Designing a minibinder for a Uma2 family endonuclease

The target is a Uma2 family endonuclease from an Acidobacteriota bacterium, possibly just one domain of the protein. The site lies mainly near its amino terminus, where helical segments, loops and strands present a mix of hydrophobic and charged side chains. All structures and binding effects described here are computed predictions, and none has been measured.

Target sequence: MSLPKGRFILSVAEYLEGEKDSAVRHEYVAGQAYAMAGASARHNRIALNIAGRLNDLLAGGECETFISDMKVSVAPDLYYYPDVFVACDPPGGNDYVCTEPCLVVEVLSPSTERADRHEKLAAYRNCPSVREYALVSQDRMLVELHRRVGDGWQTELLTETDEHCAFDSVGLTLTLADIYRNVRFDEPAEA

Starting binder, 65 residues: SKSFEEIVKEILEKIKGAPKEIIEMFEEIMEEVPNVNLARFFQFFLDMGPEKFEKFVREVYEEIQ

The starting binder meets the site chiefly through its third helix. Each variant is made from the best design so far, called the parent, and is compared with it.

1. What happens with tyrosine in place of Phe44 and glutamate in place of Asp47? Both positions are on the binder's third helix. Phe44 rests among the target's Leu10, Tyr15, Gly18, His26 and Ala33. Asp47 lies against target Val24 and His26, with a hydrogen bond to His26 and a backbone-to-backbone one to Ala23. Result: the modelled interaction gets much weaker, and the parent stays. The variant cannot be placed reliably on the target, so its contacts are unknown. Both side chains grow and may crowd a close fit, but their effects cannot be separated here.

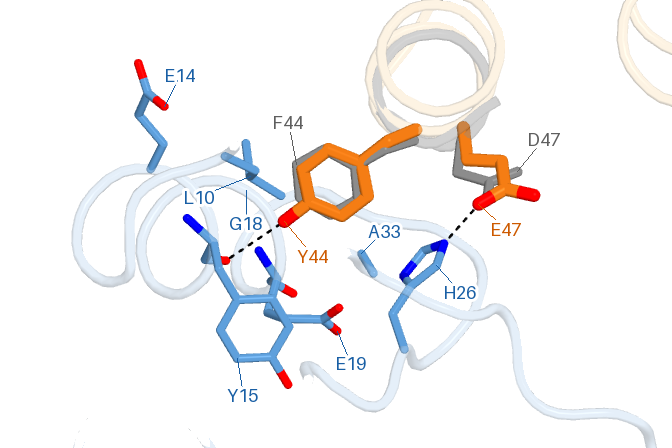
Tyrosine in place of Phe44, from the variant that also has glutamate in place of Asp47, near target Leu10, Tyr15 and His26, with old side chains gray, new ones orange and target residues blue. Throughout, dashed lines are the polar contacts of just the one model drawn; only those that persist from model to model count as bonds in the text.

2. How does the binder fare with tyrosine in place of Phe41 and asparagine in place of Glu63? Phe41, on the third helix, sits against target Phe8, Ile9 and Leu10. Glu63, on the fourth helix, only grazes target Leu3. Result: the modelled interaction gets weaker, and neither change is kept. Again the binding position is too uncertain to show contacts. The added hydroxyl, the lost negative charge or both could be responsible.

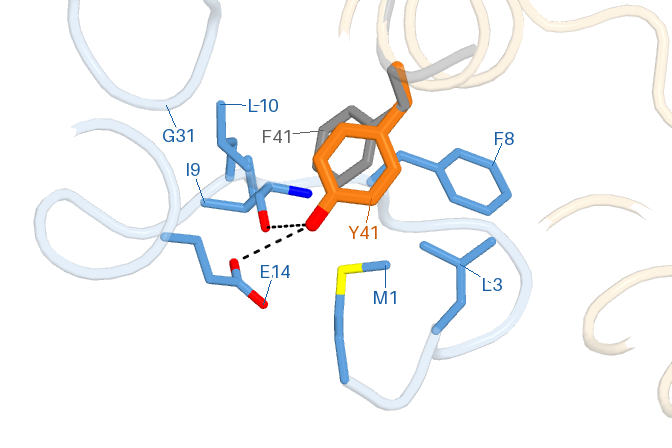
Tyrosine in place of Phe41, with target Phe8, Ile9, Leu10 and Glu14.

3. What does lysine in place of Phe41 do? This trades the ring lying on target Phe8, Ile9 and Leu10 for a flexible, positively charged chain. Result: the modelled interaction gets much stronger, and this variant becomes the parent. Lys41 still lies along target Ile9 and Leu10, and it adds a salt bridge to Glu14 and hydrogen bonds to the backbone of Gly6 and Ile9. Elsewhere, binder Arg40 gains a hydrogen bond to target Gln32, and binder Val33 and Val60 settle against target Leu3. Lysine probably suits this spot because its carbon chain covers the hydrophobic part while its amino group serves polar partners that a phenyl ring cannot.

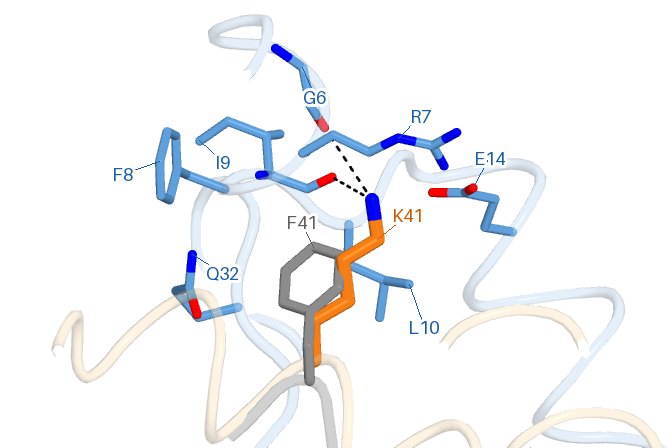
Lysine in place of Phe41, with target Gly6, Ile9, Leu10 and Glu14.

4. What follows from alanine in place of Lys14? This residue, on the binder's first helix, has no lasting contact with the target. Result: the modelled interaction stays about the same, and the parent is retained. Alanine makes no steady contact either, so the position is probably too far from the site for its charge to matter much.

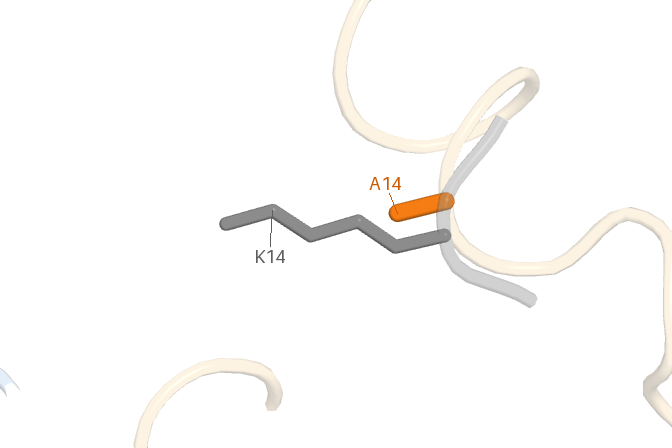
Alanine in place of binder Lys14, with no target residue close enough to draw.

5. What about leucine in place of Ala18? The alanine is in a binder loop and does not regularly touch the target. Result: there is no real shift in the modelled interaction, and the change is set aside. Leucine also stays clear of the target, so its extra hydrophobic surface apparently finds nothing there to cover.

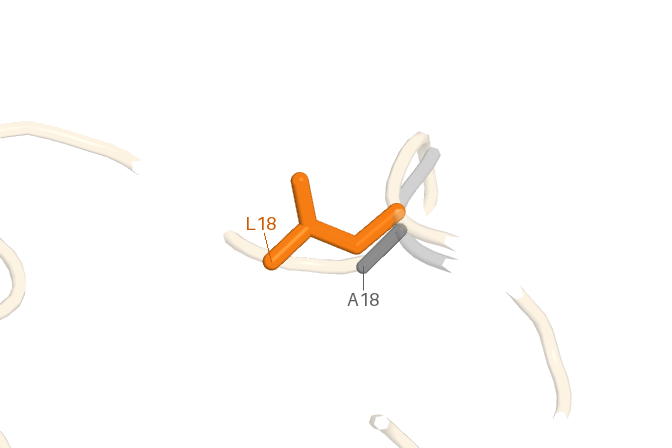
Leucine in place of binder Ala18, with no target residue near enough to show.

6. What does tyrosine in place of Phe44 do as a single change? The parent's ring occupies the pocket formed by target Leu10, Tyr15, Gly18, His26 and Ala33. Result: the modelled interaction gets weaker, so Phe44 stays. Tyrosine keeps the same neighbours and adds hydrogen bonds to target Glu19 and to the backbone of Tyr15 and Glu19. The contacts alone do not explain the loss. One possibility is that burying the hydroxyl costs more, in lost contact with water or in crowding, than its new bonds repay.

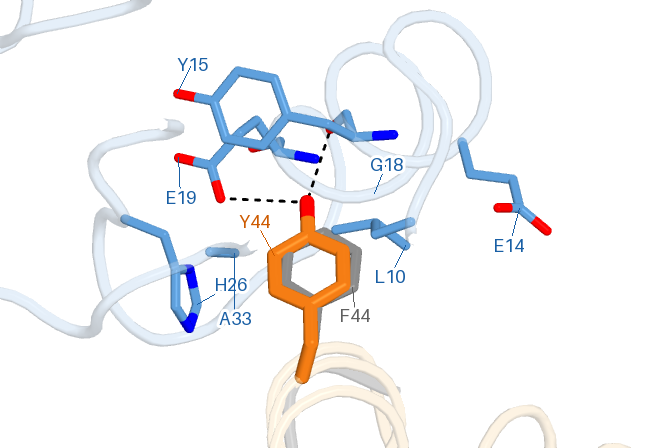
Tyrosine in place of Phe44, with target Leu10, Tyr15, Glu19 and His26.

7. How does leucine in place of Phe44 compare? It puts a smaller, branched hydrophobic side chain where the ring meets target Leu10, Tyr15, Gly18, His26 and Ala33. Result: a much weaker modelled interaction, and the parent stands. No dependable binding position emerges. Taken with the tyrosine variant, this suggests that the pocket needs the size and flat shape of an aromatic ring and prefers one without a polar tip.

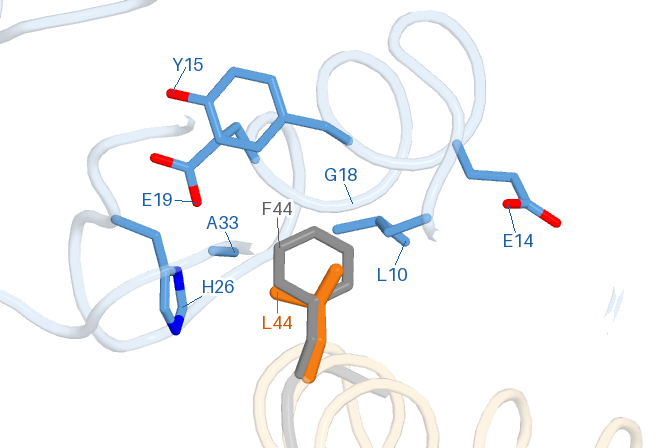
Leucine in place of Phe44, with target Leu10, Tyr15, Gly18, His26 and Ala33.

8. What is the effect of methionine in place of Glu63? In the current parent, this fourth-helix glutamate forms a salt bridge with target Arg7. Result: the modelled interaction gets weaker, and the change is dropped. Methionine lies against target Leu3 and Arg7, but the salt bridge is gone, and binder Lys41 now sits close to the like-charged Arg7. Hydrophobic contact seems a poor substitute for a negative charge beside that arginine.

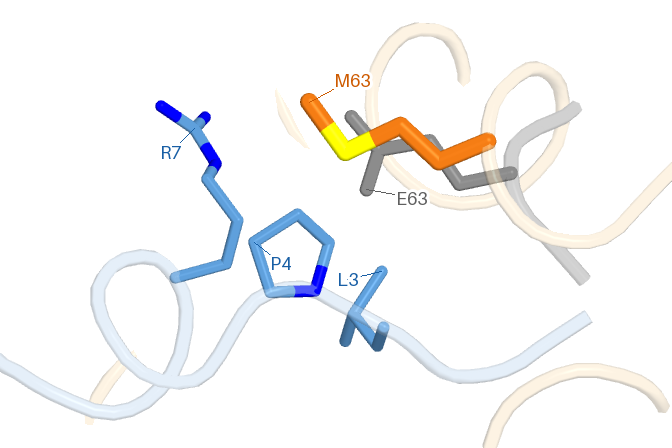
Methionine in place of Glu63, with target Leu3, Pro4 and Arg7.

9. And asparagine in place of Glu63, on its own? A shorter, neutral polar side chain replaces the salt-bridge partner of target Arg7. Result: the modelled interaction weakens here too, and Glu63 remains. Asparagine touches target Leu3 but does not engage Arg7. Binder Arg40 adds packing against target Gln32, while Lys41 loses its hydrogen bond to the backbone of target Gly6. The missing charge is the likely common cause with the methionine variant.

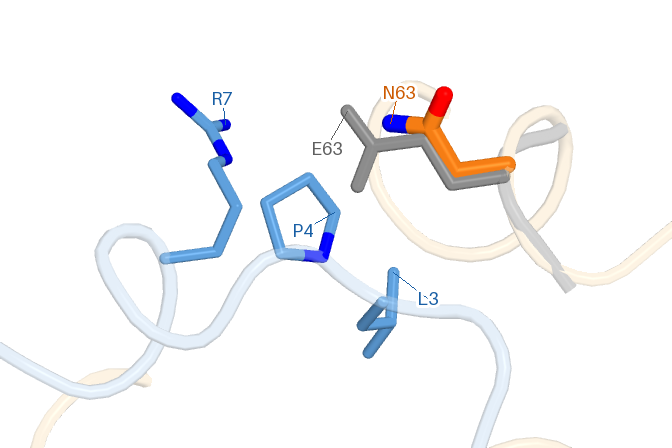
Asparagine in place of Glu63, with target Leu3, Pro4 and Arg7.

10. What happens with arginine in place of Lys41? The lysine runs along target Ile9 and Leu10, pairs with Glu14 and hydrogen-bonds to the backbone of Gly6 and Ile9. Result: the modelled interaction gets weaker, so lysine is kept. Arginine preserves those contacts, adds a hydrogen bond to the backbone of target Arg7 and reaches Phe8. However, the neighbouring binder Arg40 loses its hydrogen bond to target Gln32. The bulkier guanidinium group may nudge the helix out of its best position, which would make size important here as well as charge.

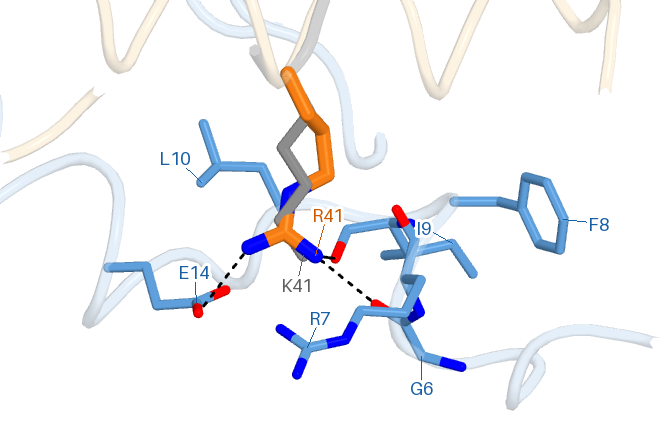
Arginine in place of Lys41, with target Gly6, Arg7, Phe8, Ile9, Leu10 and Glu14.

11. What comes of leucine in place of Ala18 together with lysine in place of Glu32? Neither the loop alanine nor the glutamate on the binder's second helix holds a contact with the target. Result: the modelled interaction is essentially unchanged, and the parent carries on. Both new side chains also stay off the target, which probably explains why even a charge reversal has little effect. Binder Phe45 comes to rest on target Leu10, without an evident benefit.

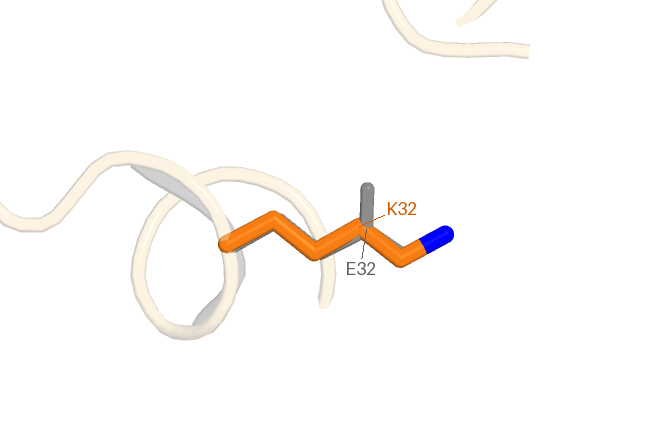
Lysine in place of binder Glu32, with no target residue within drawing range.

12. How about threonine in place of Asn37 and leucine in place of Ile64? On the third helix, Asn37 leans on target Gln32, and on the fourth, Ile64 meets target Leu3. Result: the modelled interaction holds roughly level, and neither change is adopted. Threonine keeps the contact with target Gln32, hydrogen-bonds to it and also touches Phe8, while leucine still covers Leu3. Binder Lys41 swaps its backbone partner from target Gly6 to Arg7. Both positions appear to accept a side chain of similar size and character.

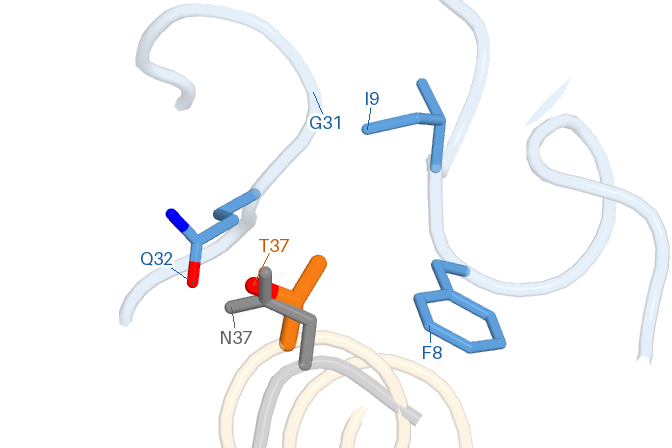
Threonine in place of Asn37, with target Phe8 and Gln32.

13. What do lysine in place of Glu32 and alanine in place of Met48 do together? Binder Glu32 has no steady partner on the target, while Met48, on the third helix, rests on target Gly18. Result: the modelled interaction gets stronger, and this variant becomes the parent with both changes. Lys32 remains out of contact, Ala48 still meets target Gly18, and binder Phe45 now packs against target Leu10. That Phe45 contact also appeared in variant 11 without a gain, so it is not a sufficient explanation. A small side chain may let the helix sit more comfortably against the glycine, but alanine is not tested alone, and the credit belongs to the pair.

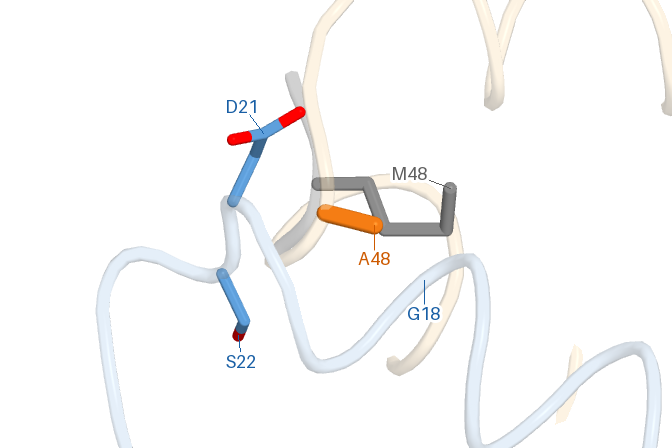
Alanine in place of Met48, with target Gly18, Asp21 and Ser22.

14. What is the effect of phenylalanine in place of Asn35 and tryptophan in place of Glu63? Asn35, in the loop before the third helix, touches target Phe8. Glu63 lies against target Arg7 and forms a salt bridge with it. Result: the modelled interaction gets weaker, and the parent stays. Phe35 still meets target Phe8, and Trp63 covers Pro4 and Arg7 without the salt bridge. Binder Phe56 loses contact with target Arg7, Arg40 loses its hydrogen bond to target Gln32, and Lys41 shifts its backbone bond from target Gly6 to Arg7. The loss fits the other neutral replacements at position 63, though Phe35 may contribute.

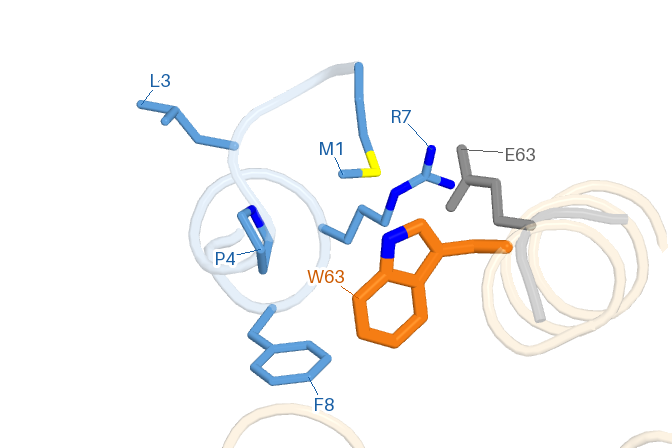
Tryptophan in place of Glu63, with target Leu3, Pro4 and Arg7.

15. What does asparagine in place of Gln65 do? The binder's last residue only brushes target Met1. Result: the modelled interaction is much as before, and the change is not kept. The shorter amide has no steady contact, which suggests that this meeting of chain ends contributes little.

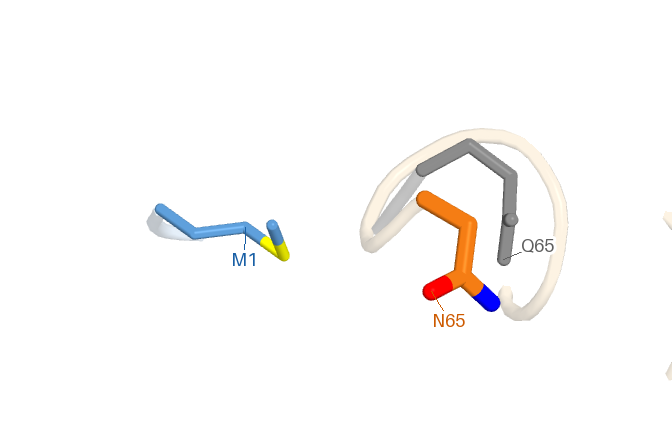
Asparagine in place of Gln65, with target Met1.

16. How does the binder fare with glutamine in place of Asp47? The aspartate lies against target Val24 and His26 and hydrogen-bonds to His26, and there are hydrogen bonds involving backbone atoms with target Ser22 and Ala23. Result: the modelled interaction gets weaker, so Asp47 stays. Glutamine keeps the contacts with target Ala23, Val24 and His26, but the bond to Ser22 disappears. A short acidic side chain probably fits this loop best. That agrees with variant 1, although glutamate is not tested alone there.

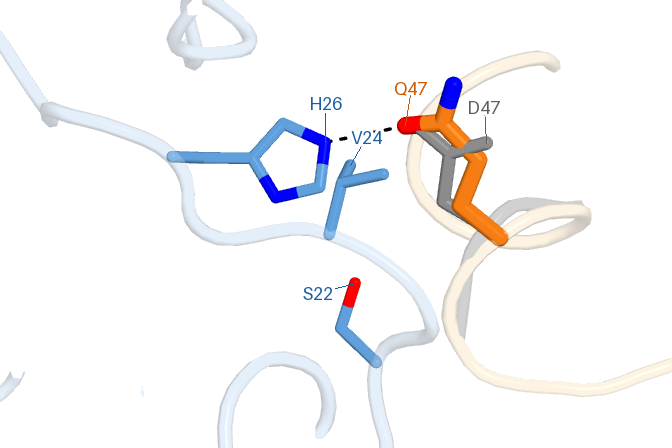
Glutamine in place of Asp47, with target Ser22, Val24 and His26.

17. What follows from histidine in place of Phe45 and aspartate in place of Glu63? Phe45, on the third helix, rests on target Leu10 and Glu14, and Glu63 packs and pairs with target Arg7. Result: the modelled interaction stays about level, and the parent is retained. Histidine makes only faint contact with target Leu10 and Glu14. Aspartate keeps the salt bridge to Arg7 and touches Leu3 and Pro4. Unless the two changes offset each other, this suggests that charge matters more than length at position 63 and that the Phe45 contact is secondary.

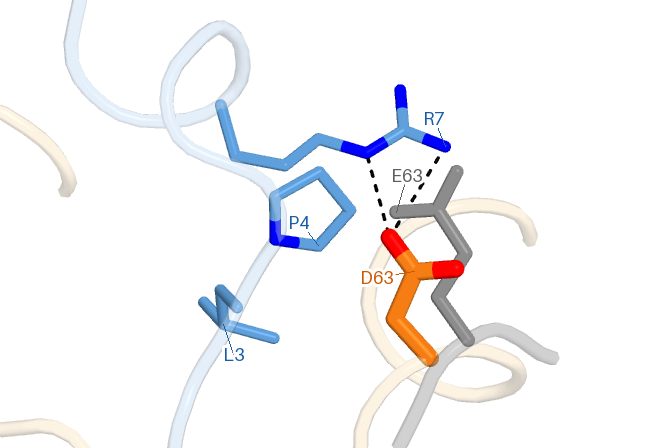
Aspartate in place of Glu63, with target Leu3, Pro4 and Arg7.

18. What happens with proline in place of Asn37? The asparagine sits near the start of the third helix, against target Gln32. Result: no appreciable difference in the modelled interaction, and the change is left out. Proline keeps the contact with target Gln32. It is probably tolerated because a helix's first turn does not need the backbone hydrogen-bond donor that proline lacks.

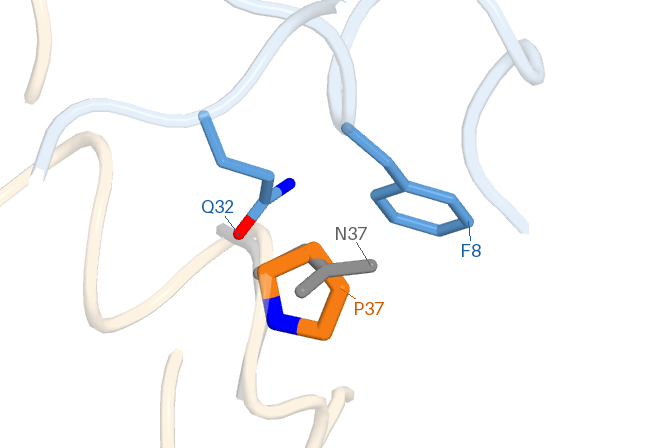
Proline in place of Asn37, with target Phe8 and Gln32.

The best design overall is variant 13, which carries lysine in place of Glu32, lysine in place of Phe41 and alanine in place of Met48. Its modelled interaction is much stronger than that of the starting binder, and its interface is predicted with confidence.

Final binder: SKSFEEIVKEILEKIKGAPKEIIEMFEEIMEKVPNVNLARKFQFFLDAGPEKFEKFVREVYEEIQ

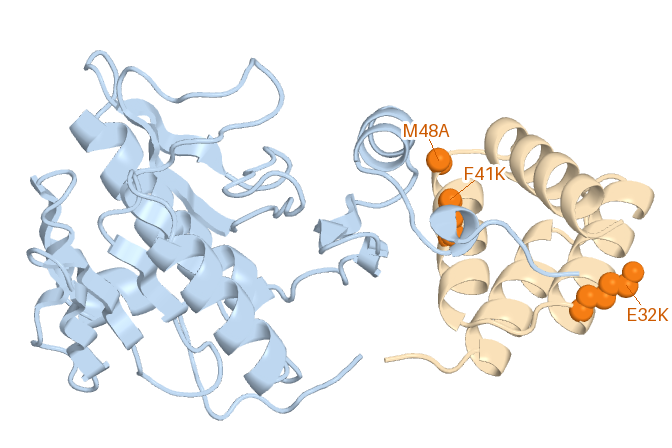
The whole final complex, with the target pale blue, the binder pale orange and the side chains that differ from the start as orange spheres.

For this target, the predictions favor an interface carried by binder positions 41, 44 and 47 on the third helix and 63 on the fourth. Position 41 does best with lysine, which reaches target Glu14 and the nearby backbone. Position 44 calls for phenylalanine in the pocket by target Leu10, Tyr15 and His26. Position 47 favors aspartate beside target Ser22 and His26, and position 63 an acidic residue to pair with target Arg7.

Around these, the best model has binder Arg40 bonded to target Gln32, Glu59 also paired with target Arg7, and the hydrophobic Val33, Leu38, Val60 and Ile64 covering target Leu3 and Phe8. Alanine at 48 is favored in combination with lysine at 32. Binder positions 14, 18, 37 and 65 tolerate the changes tried. The predictions advise against an aromatic ring or arginine at 41, tyrosine or leucine at 44, a longer side chain at 47 and a neutral residue at 63.